Designing a minibinder for lumazine synthase

The binder covers a patch of 6,7-dimethyl-8-ribityllumazine synthase from Actinoplanes that is made up of two helices and the loops leading into them. Much of this surface is nonpolar, with acidic side chains and an arginine set among the greasy ones.

Target sequence: MAGFGDPHLTTVDAAGLKLGIVGSRWHSDLVDHMVERAHAAAKASGVNDVTVVRVVGSVELPVVAQALAKRCDAVVALGVVIRGETPHFEYVNDAVTMGLTRVSLDERTPVAHGVLTVESLGQAKDRAGLEDSIEDKGWQSTIAVLDAAIAIRSLGG

Starting binder, 64 residues: NSFFGFMNTNDPEEIREYFERMLEAIREYYKDAAASDPAARELLERTLEFLEELEREYLAAAAQ

This is the structural model for those sequences.
Amino acid sequence: MAGFGDPHLTTVDAAGLKLGIVGSRWHSDLVDHMVERAHAAAKASGVNDVTVVRVVGSVELPVVAQALAKRCDAVVALGVVIRGETPHFEYVNDAVTMGLTRVSLDERTPVAHGVLTVESLGQAKDRAGLEDSIEDKGWQSTIAVLDAAIAIRSLGG
Amino acid sequence: NSFFGFMNTNDPEEIREYFERMLEAIREYYKDAAASDPAARELLERTLEFLEELEREYLAAAAQ
Repeated sequence: MAGFGDPHLTTVDAAGLKLGIVGSRWHSDLVDHMVERAHAAAKASGVNDVTVVRVVGSVELPVVAQALAKRCDAVVALGVVIRGETPHFEYVNDAVTMGLTRVSLDERTPVAHGVLTVESLGQAKDRAGLEDSIEDKGWQSTIAVLDAAIAIRSLGG
Repeated sequence: NSFFGFMNTNDPEEIREYFERMLEAIREYYKDAAASDPAARELLERTLEFLEELEREYLAAAAQ
């Protein structure tokens, strides 16, 4: 984390933007932390208006992200799907990706795909932004979606 | 990944079969949660309707 020294990669100036966060409840110990990291990234970027919603599983993320996108400038969707927990791993991942992409285009609102789709619990822990993680998906996805919201405004106006 | 592989077909039967399997997989994956929680059931039904709308649009695009 300390080795990523570009200020634009660590925070953005998103004061005045509204952020929606939707997180799944499966693997709640990891997803709870990813939501906390997303909230911290928003705060560090000057965002004071944050709405957090939780759903049971990752396939439900798109319909709730759509509701958030109608009232927010940016949405981040967070979840964990681990191969081997269901024989339907690929279909679940596809449904989430197709749904979140469609929401972003329909609502003309950036939606970050912050769902960890991994081969093992260890890989999920490595990316959830825990103290020993190698990545911080909740933080990174939030910065990316806020940056996208800023970029869209600069092109529209 | 199968999402991008799916987008390389415009065969209506392949599109229908892919979505049929996806919808069935999602119903099966969520059946216990949906049975025990009315709010989870409602969100599942809305999710299935959303995916069915996507299927109709993919089929319409394939017919072009």

Nothing here is measured at the bench: every structure and every change in binding is a computed prediction.

At the start, the binder's second helix lies across target V59, Y91, D94, A95 and M98, and its third runs from target E60 and V63 to R102. Each mutant carries one or more swaps in the binder and is compared with the incumbent, the best design so far.

1. Q: A40->H with F50->M would impair recognition of the target. True?

A: Not true; predicted recognition improves. In the binder's third helix, A40 only grazes target V56 and E60, whereas histidine reaches both and hydrogen-bonds to the glutamate. Further along, methionine lies against target P62 and G99, where F50 meets target V63, G99 and R102. The new polar bond is a plausible gain, but the swaps share the credit. Both carry forward.

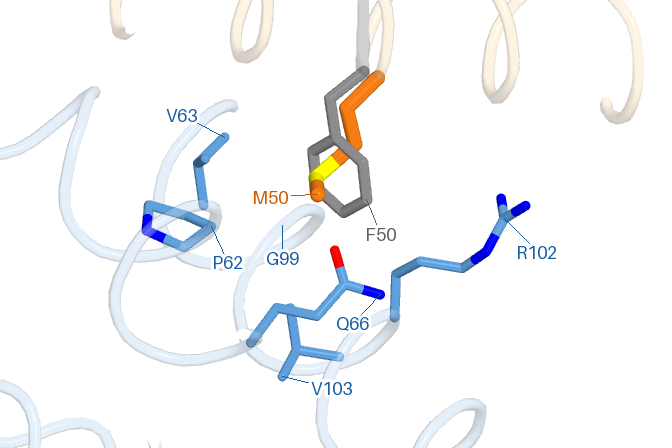
F50->M near target P62, V63, G99 and R102, with the old side chain gray, the new one orange and target residues blue. Dashes in these pictures mark polar contacts in a single prediction; the text goes by what most predictions agree on, which may be fewer bonds.

2. Q: What do Y30->F and L43->A together do to binding?

A: Predicted binding is reduced. In the second helix, position 30 loses its hydroxyl and trades target G57 for E60, keeping V59. In the third, L43 rests on target E60 and V64, but alanine hardly reaches the surface. Lost leucine packing may be the cost, though the pair does not isolate it. The incumbent stays.

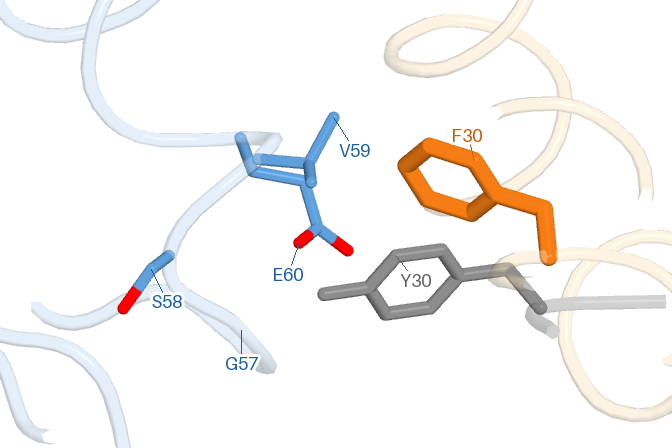
Y30->F beside target G57, S58, V59 and E60.

3. Q: Is R21->F with A25->L beneficial, detrimental or neutral?

A: Strongly detrimental, by prediction. In the incumbent's second helix, R21 leans on target Y91, and A25 sits against target H88 and Y91. The mutant cannot be placed reliably, so its contacts are unknown. Bulky groups may crowd these target rings. Neither swap is kept.

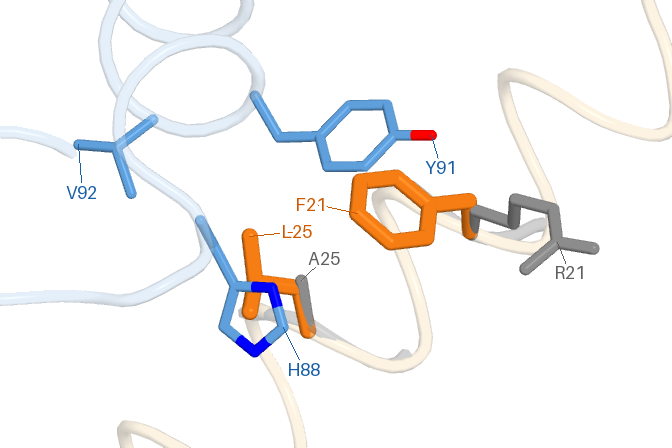
R21->F and A25->L, laid onto the earlier design's pose, near target H88, Y91 and V92.

4. Q: Would a mutant with F6->L, R21->G and L54->M outcompete the incumbent?

A: Yes, it is predicted to. Position 6, in the first helix, lets go of target M98, and glycine at 21 only brushes target Y91. M54 touches target M98 and R102 as leucine does, while binder M50 and E53 now pack against R102. That closer fit may help, but no single swap can be credited. All three carry forward.

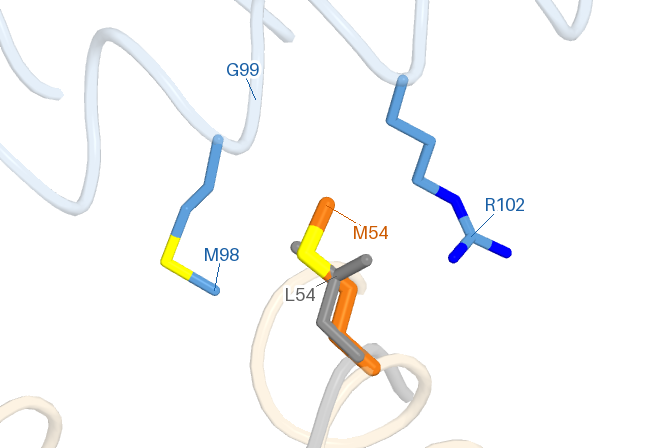
L54->M beside target M98, G99 and R102.

5. Q: L51->F would weaken recognition of the target. True?

A: Not true; modelled recognition improves. Leucine at this third-helix position touches target A95, and phenylalanine extends to G99 as well. Alanine and glycine leave room on a helix surface, which a broad ring plausibly fills. Binder Y29 also gains a hydrogen bond to the backbone of target S58. F51 joins the incumbent.

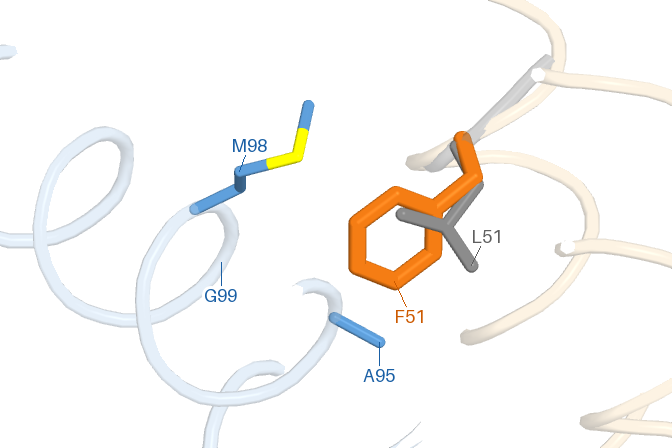
L51->F over target A95, M98 and G99.

6. Q: How does binding respond to D11->N with Y29->H?

A: Predicted binding is about the same. Loop position 11 is off the interface either way. In the second helix, Y29 touches target W26, G57, V59, T86 and V92 and bonds to the S58 backbone, while histidine keeps only V59. The contacts do not explain why so much is lost so cheaply. The incumbent stays.

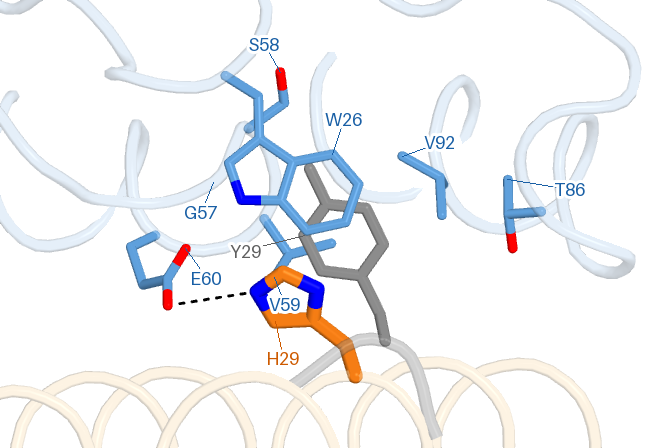
Y29->H among target W26, G57, S58, V59, T86 and V92.

7. Q: Which label fits Y29->H alone: beneficial, detrimental or neutral?

A: Neutral, as computed. The smaller ring merely skims target V59, T86 and V92, and the bond to the S58 backbone is gone. Tyrosine's broad contact here therefore seems to add little that histidine cannot supply. Y29 remains.

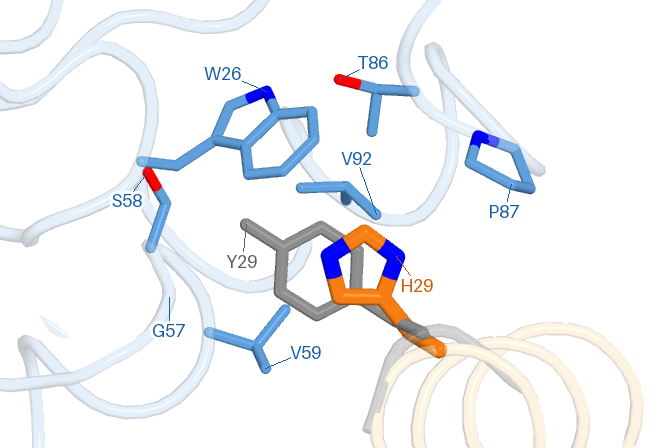
Y29->H near target S58, V59, T86 and V92.

8. Q: Would Y29->H, A33->L and T47->M together outcompete the incumbent?

A: No, the mutant is predicted to lose. H29 again touches target V59. Second-helix position 33 gives up target W26 and only grazes V56. Third-helix M47 reaches target V59, P62 and V63, but binder M50 loses P62 and V63. Since Y29->H alone is neutral, suspicion falls on the two enlargements. Nothing carries forward.

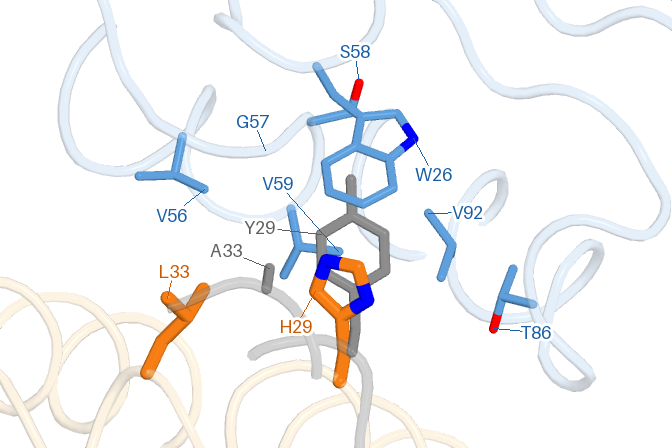
Y29->H and A33->L near target W26, V56, V59 and T86.

9. Q: N1->S, Y18->K and Y30->R together would impair recognition. True?

A: Not true; predicted recognition stays steady. Terminal position 1 hardly meets the target to begin with. In the second helix, K18 keeps target Y91, drops M98 and replaces tyrosine's hydrogen bond to D94 with a salt bridge. R30 loses tyrosine's hold on target V59 and E60. Gains and losses may offset each other, and the incumbent stays.

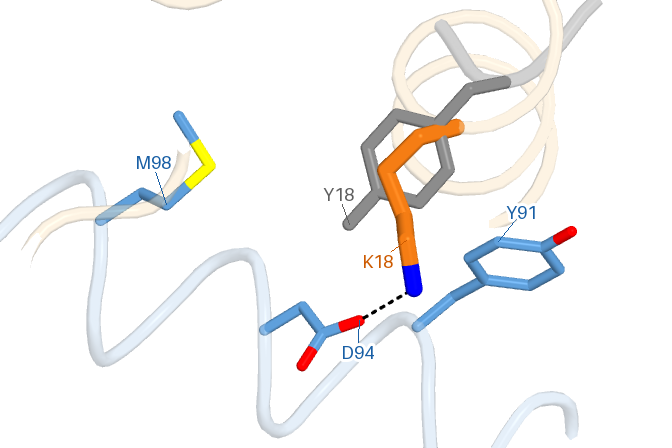
Y18->K beside target Y91, D94 and M98.

10. Q: What is the consequence of E57->H for binding?

A: Predicted binding is reduced. Binder E57, late in the third helix, forms a salt bridge with target R102. Histidine has no negative charge and makes no lasting contact. Backbone hydrogen bonds made by binder Y29 and Y30 also vanish, but the lost charge pair is the most direct explanation. E57 is retained.

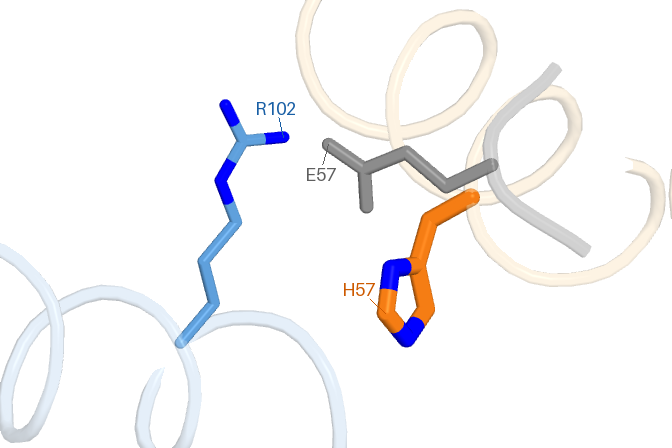
E57->H next to target R102.

11. Q: Is A33->L with T47->M beneficial, detrimental or neutral?

A: Detrimental, in the prediction. L33 touches target W26, as alanine does. Methionine at 47 presses against target V59, P62 and V63, where threonine only skims the surface. Meanwhile binder M50 again loses target P62 and V63, and binder F51 loses target G99. The added bulk may displace useful neighbours. Neither swap is kept.

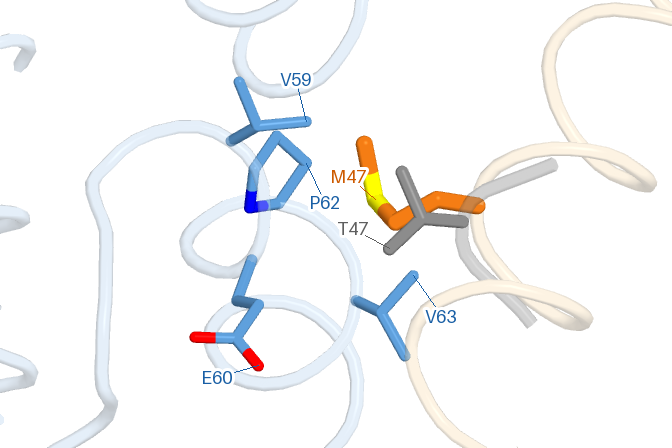
T47->M against target V59, E60, P62 and V63.

12. Q: Would F3->N with I26->V outcompete the incumbent?

A: No, it is expected to lose. First-helix F3 lies against target D94 and M98, and the small, polar asparagine touches neither. Second-helix I26 rests on target V59, while valine only brushes A95. Both swaps remove nonpolar contact, so either could be responsible. The incumbent stays.

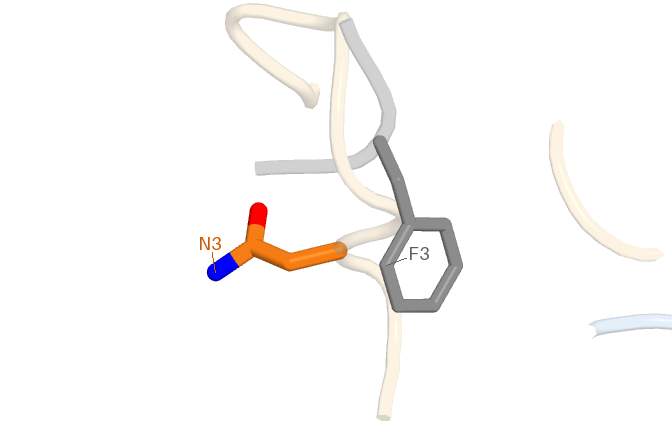
F3->N, with the old binder laid onto the new pose and no target residue near enough to draw.

13. Q: Y18->F with I26->A would impair recognition of the target. True?

A: True; predicted recognition falls sharply. F18 touches target D94 and M98 but leaves Y91 and, without a hydroxyl, cannot hydrogen-bond to the aspartate. A26 scarcely reaches target V59. An acid left without its partner and a gap beside the valine are both plausible costs. Neither swap carries forward.

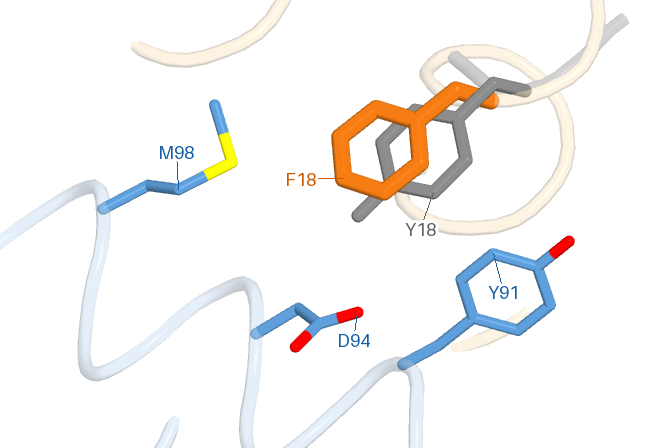
Y18->F beside target Y91, D94 and M98.

14. Q: What do Y18->K and Y29->H together do to binding?

A: Predicted binding is essentially unaltered. K18 gives up tyrosine's packing against target Y91 and M98 but forms a salt bridge with D94, and H29 keeps only target V59. As Y29->H alone is neutral, lysine appears to be an adequate substitute at 18, perhaps because it still partners the acid. The incumbent stays.

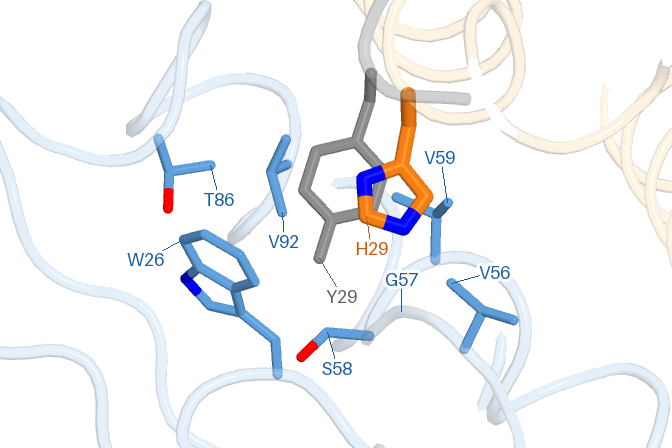
Y29->H near target W26, G57, S58, V59 and V92.

15. Q: Which label fits F51->A with E57->A: beneficial, detrimental or neutral?

A: Detrimental, and the predicted loss is large. A51 no longer covers target A95 and G99, and A57 only grazes target R102, with no salt bridge. Their shares cannot be separated, but single swaps have already shown both third-helix positions to matter. F51 and E57 remain.

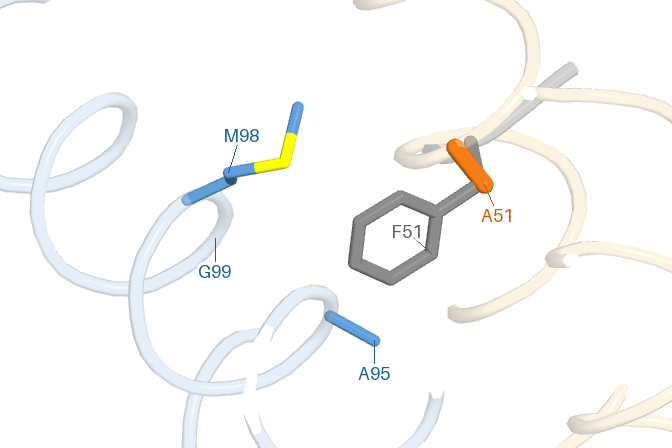
F51->A over target A95, M98 and G99.

16. Q: Would F3->M, Y18->W and Y58->L together outcompete the incumbent?

A: No, the mutant is predicted to fall behind. M3 keeps target D94 and M98 and adds T97. W18 lies against target Y91, D94 and M98 but lacks the hydrogen bond to D94. Third-helix position 58 loses a faint touch on target M98. The missing bond may outweigh the extra packing, though no swap is isolated. None is kept.

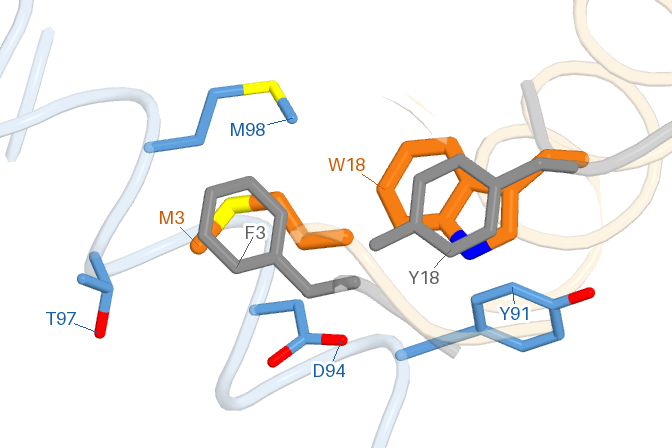
Y18->W and F3->M near target Y91, D94, T97 and M98.

17. Q: E17->K with M22->R would weaken recognition of the target. True?

A: True, and by a wide predicted margin. Position 17 loses only a glancing contact with target Y91. M22, on the same second helix, nestles among target Y91, D94, A95 and M98. Arginine gains a salt bridge to D94 but loses M98, and binder Y18 comes off target Y91. A charge in this largely nonpolar spot is the likelier cost. The incumbent stays.

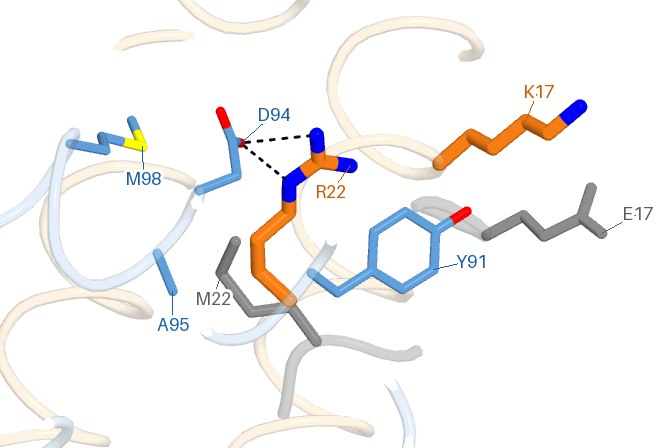
M22->R and E17->K near target Y91, D94, A95 and M98.

18. Q: How does binding respond to F19->M with Y30->F?

A: Predicted binding is enhanced. Second-helix M19 keeps phenylalanine's contact with target M98. F30 stays against target V59 and E60 without tyrosine's bond to the E60 backbone. Binder Y29 now hydrogen-bonds to target E60, and binder L43 gains target V63. Y30->F also appears in mutant 2, which lacks L43, so its effect may depend on its neighbours. Both swaps carry forward, with the credit undivided.

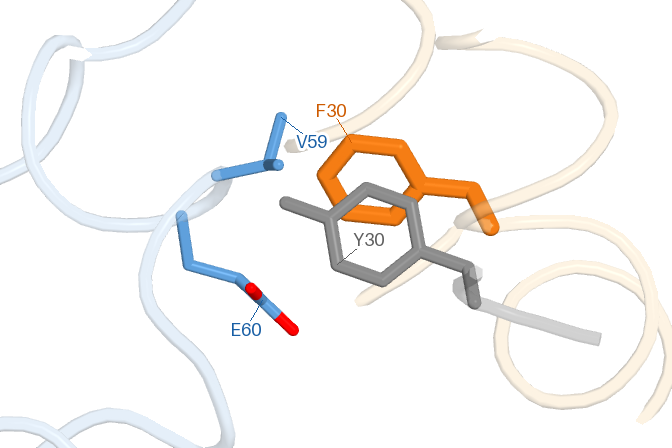
Y30->F against target V59 and E60.

19. Q: Is M7->L with A33->L beneficial, detrimental or neutral?

A: Detrimental, as modelled. First-helix position 7 is off the interface either way. L33 reaches target V56, which alanine does not, but binder H40 loses its hydrogen bond to target E60 and binder L43 leaves target V63. Every mutant with L33 does worse, which suggests crowding, although the swap is never tried alone. Neither swap is kept.

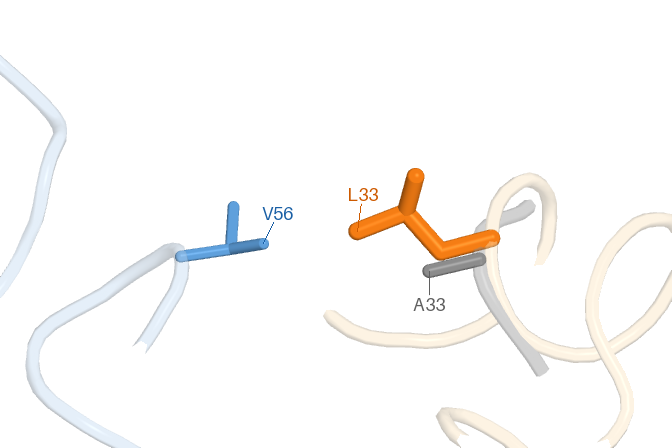
A33->L beside target V56.

The best design is mutant 18, predicted to bind far better than the start, with a confidently modelled interface. It carries F6->L, F19->M, R21->G, Y30->F, A40->H, F50->M, L51->F and L54->M.

Final binder: NSFFGLMNTNDPEEIREYMEGMLEAIREYFKDAAASDPAHRELLERTLEMFEEMEREYLAAAAQ

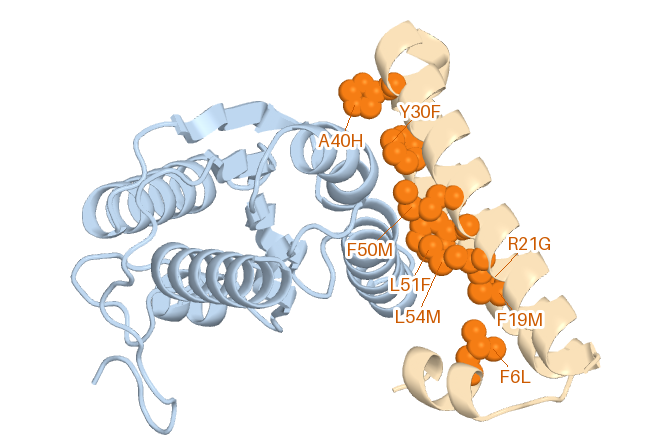
The final complex, with the target pale blue, the binder pale orange and the side chains that differ from the start as orange spheres.

The predictions favor a nonpolar centre with polar partners around it. The clearest evidence, from single swaps, is for an aromatic ring at binder 51 over target A95 and G99, and a glutamate at binder 57 facing target R102. With less certainty, they favor methionines at binder 19, 22, 50 and 54 around target A95, M98 and G99, and full-sized nonpolar side chains at binder 3, 26 and 43. Target D94 seems to want a hydrogen-bond donor or positive charge at binder 18, such as tyrosine or lysine. Target E60 is well served by binder H40, with F30 alongside, while binder 29 accepts tyrosine or histidine.

The predictions argue against shrinking binder 51 or removing the acid at 57. On the evidence of combined swaps, they also discourage a charge at binder 22, large nonpolar groups at 21 and 25, and added bulk at 33 and 47, where new contacts come with the loss of existing ones.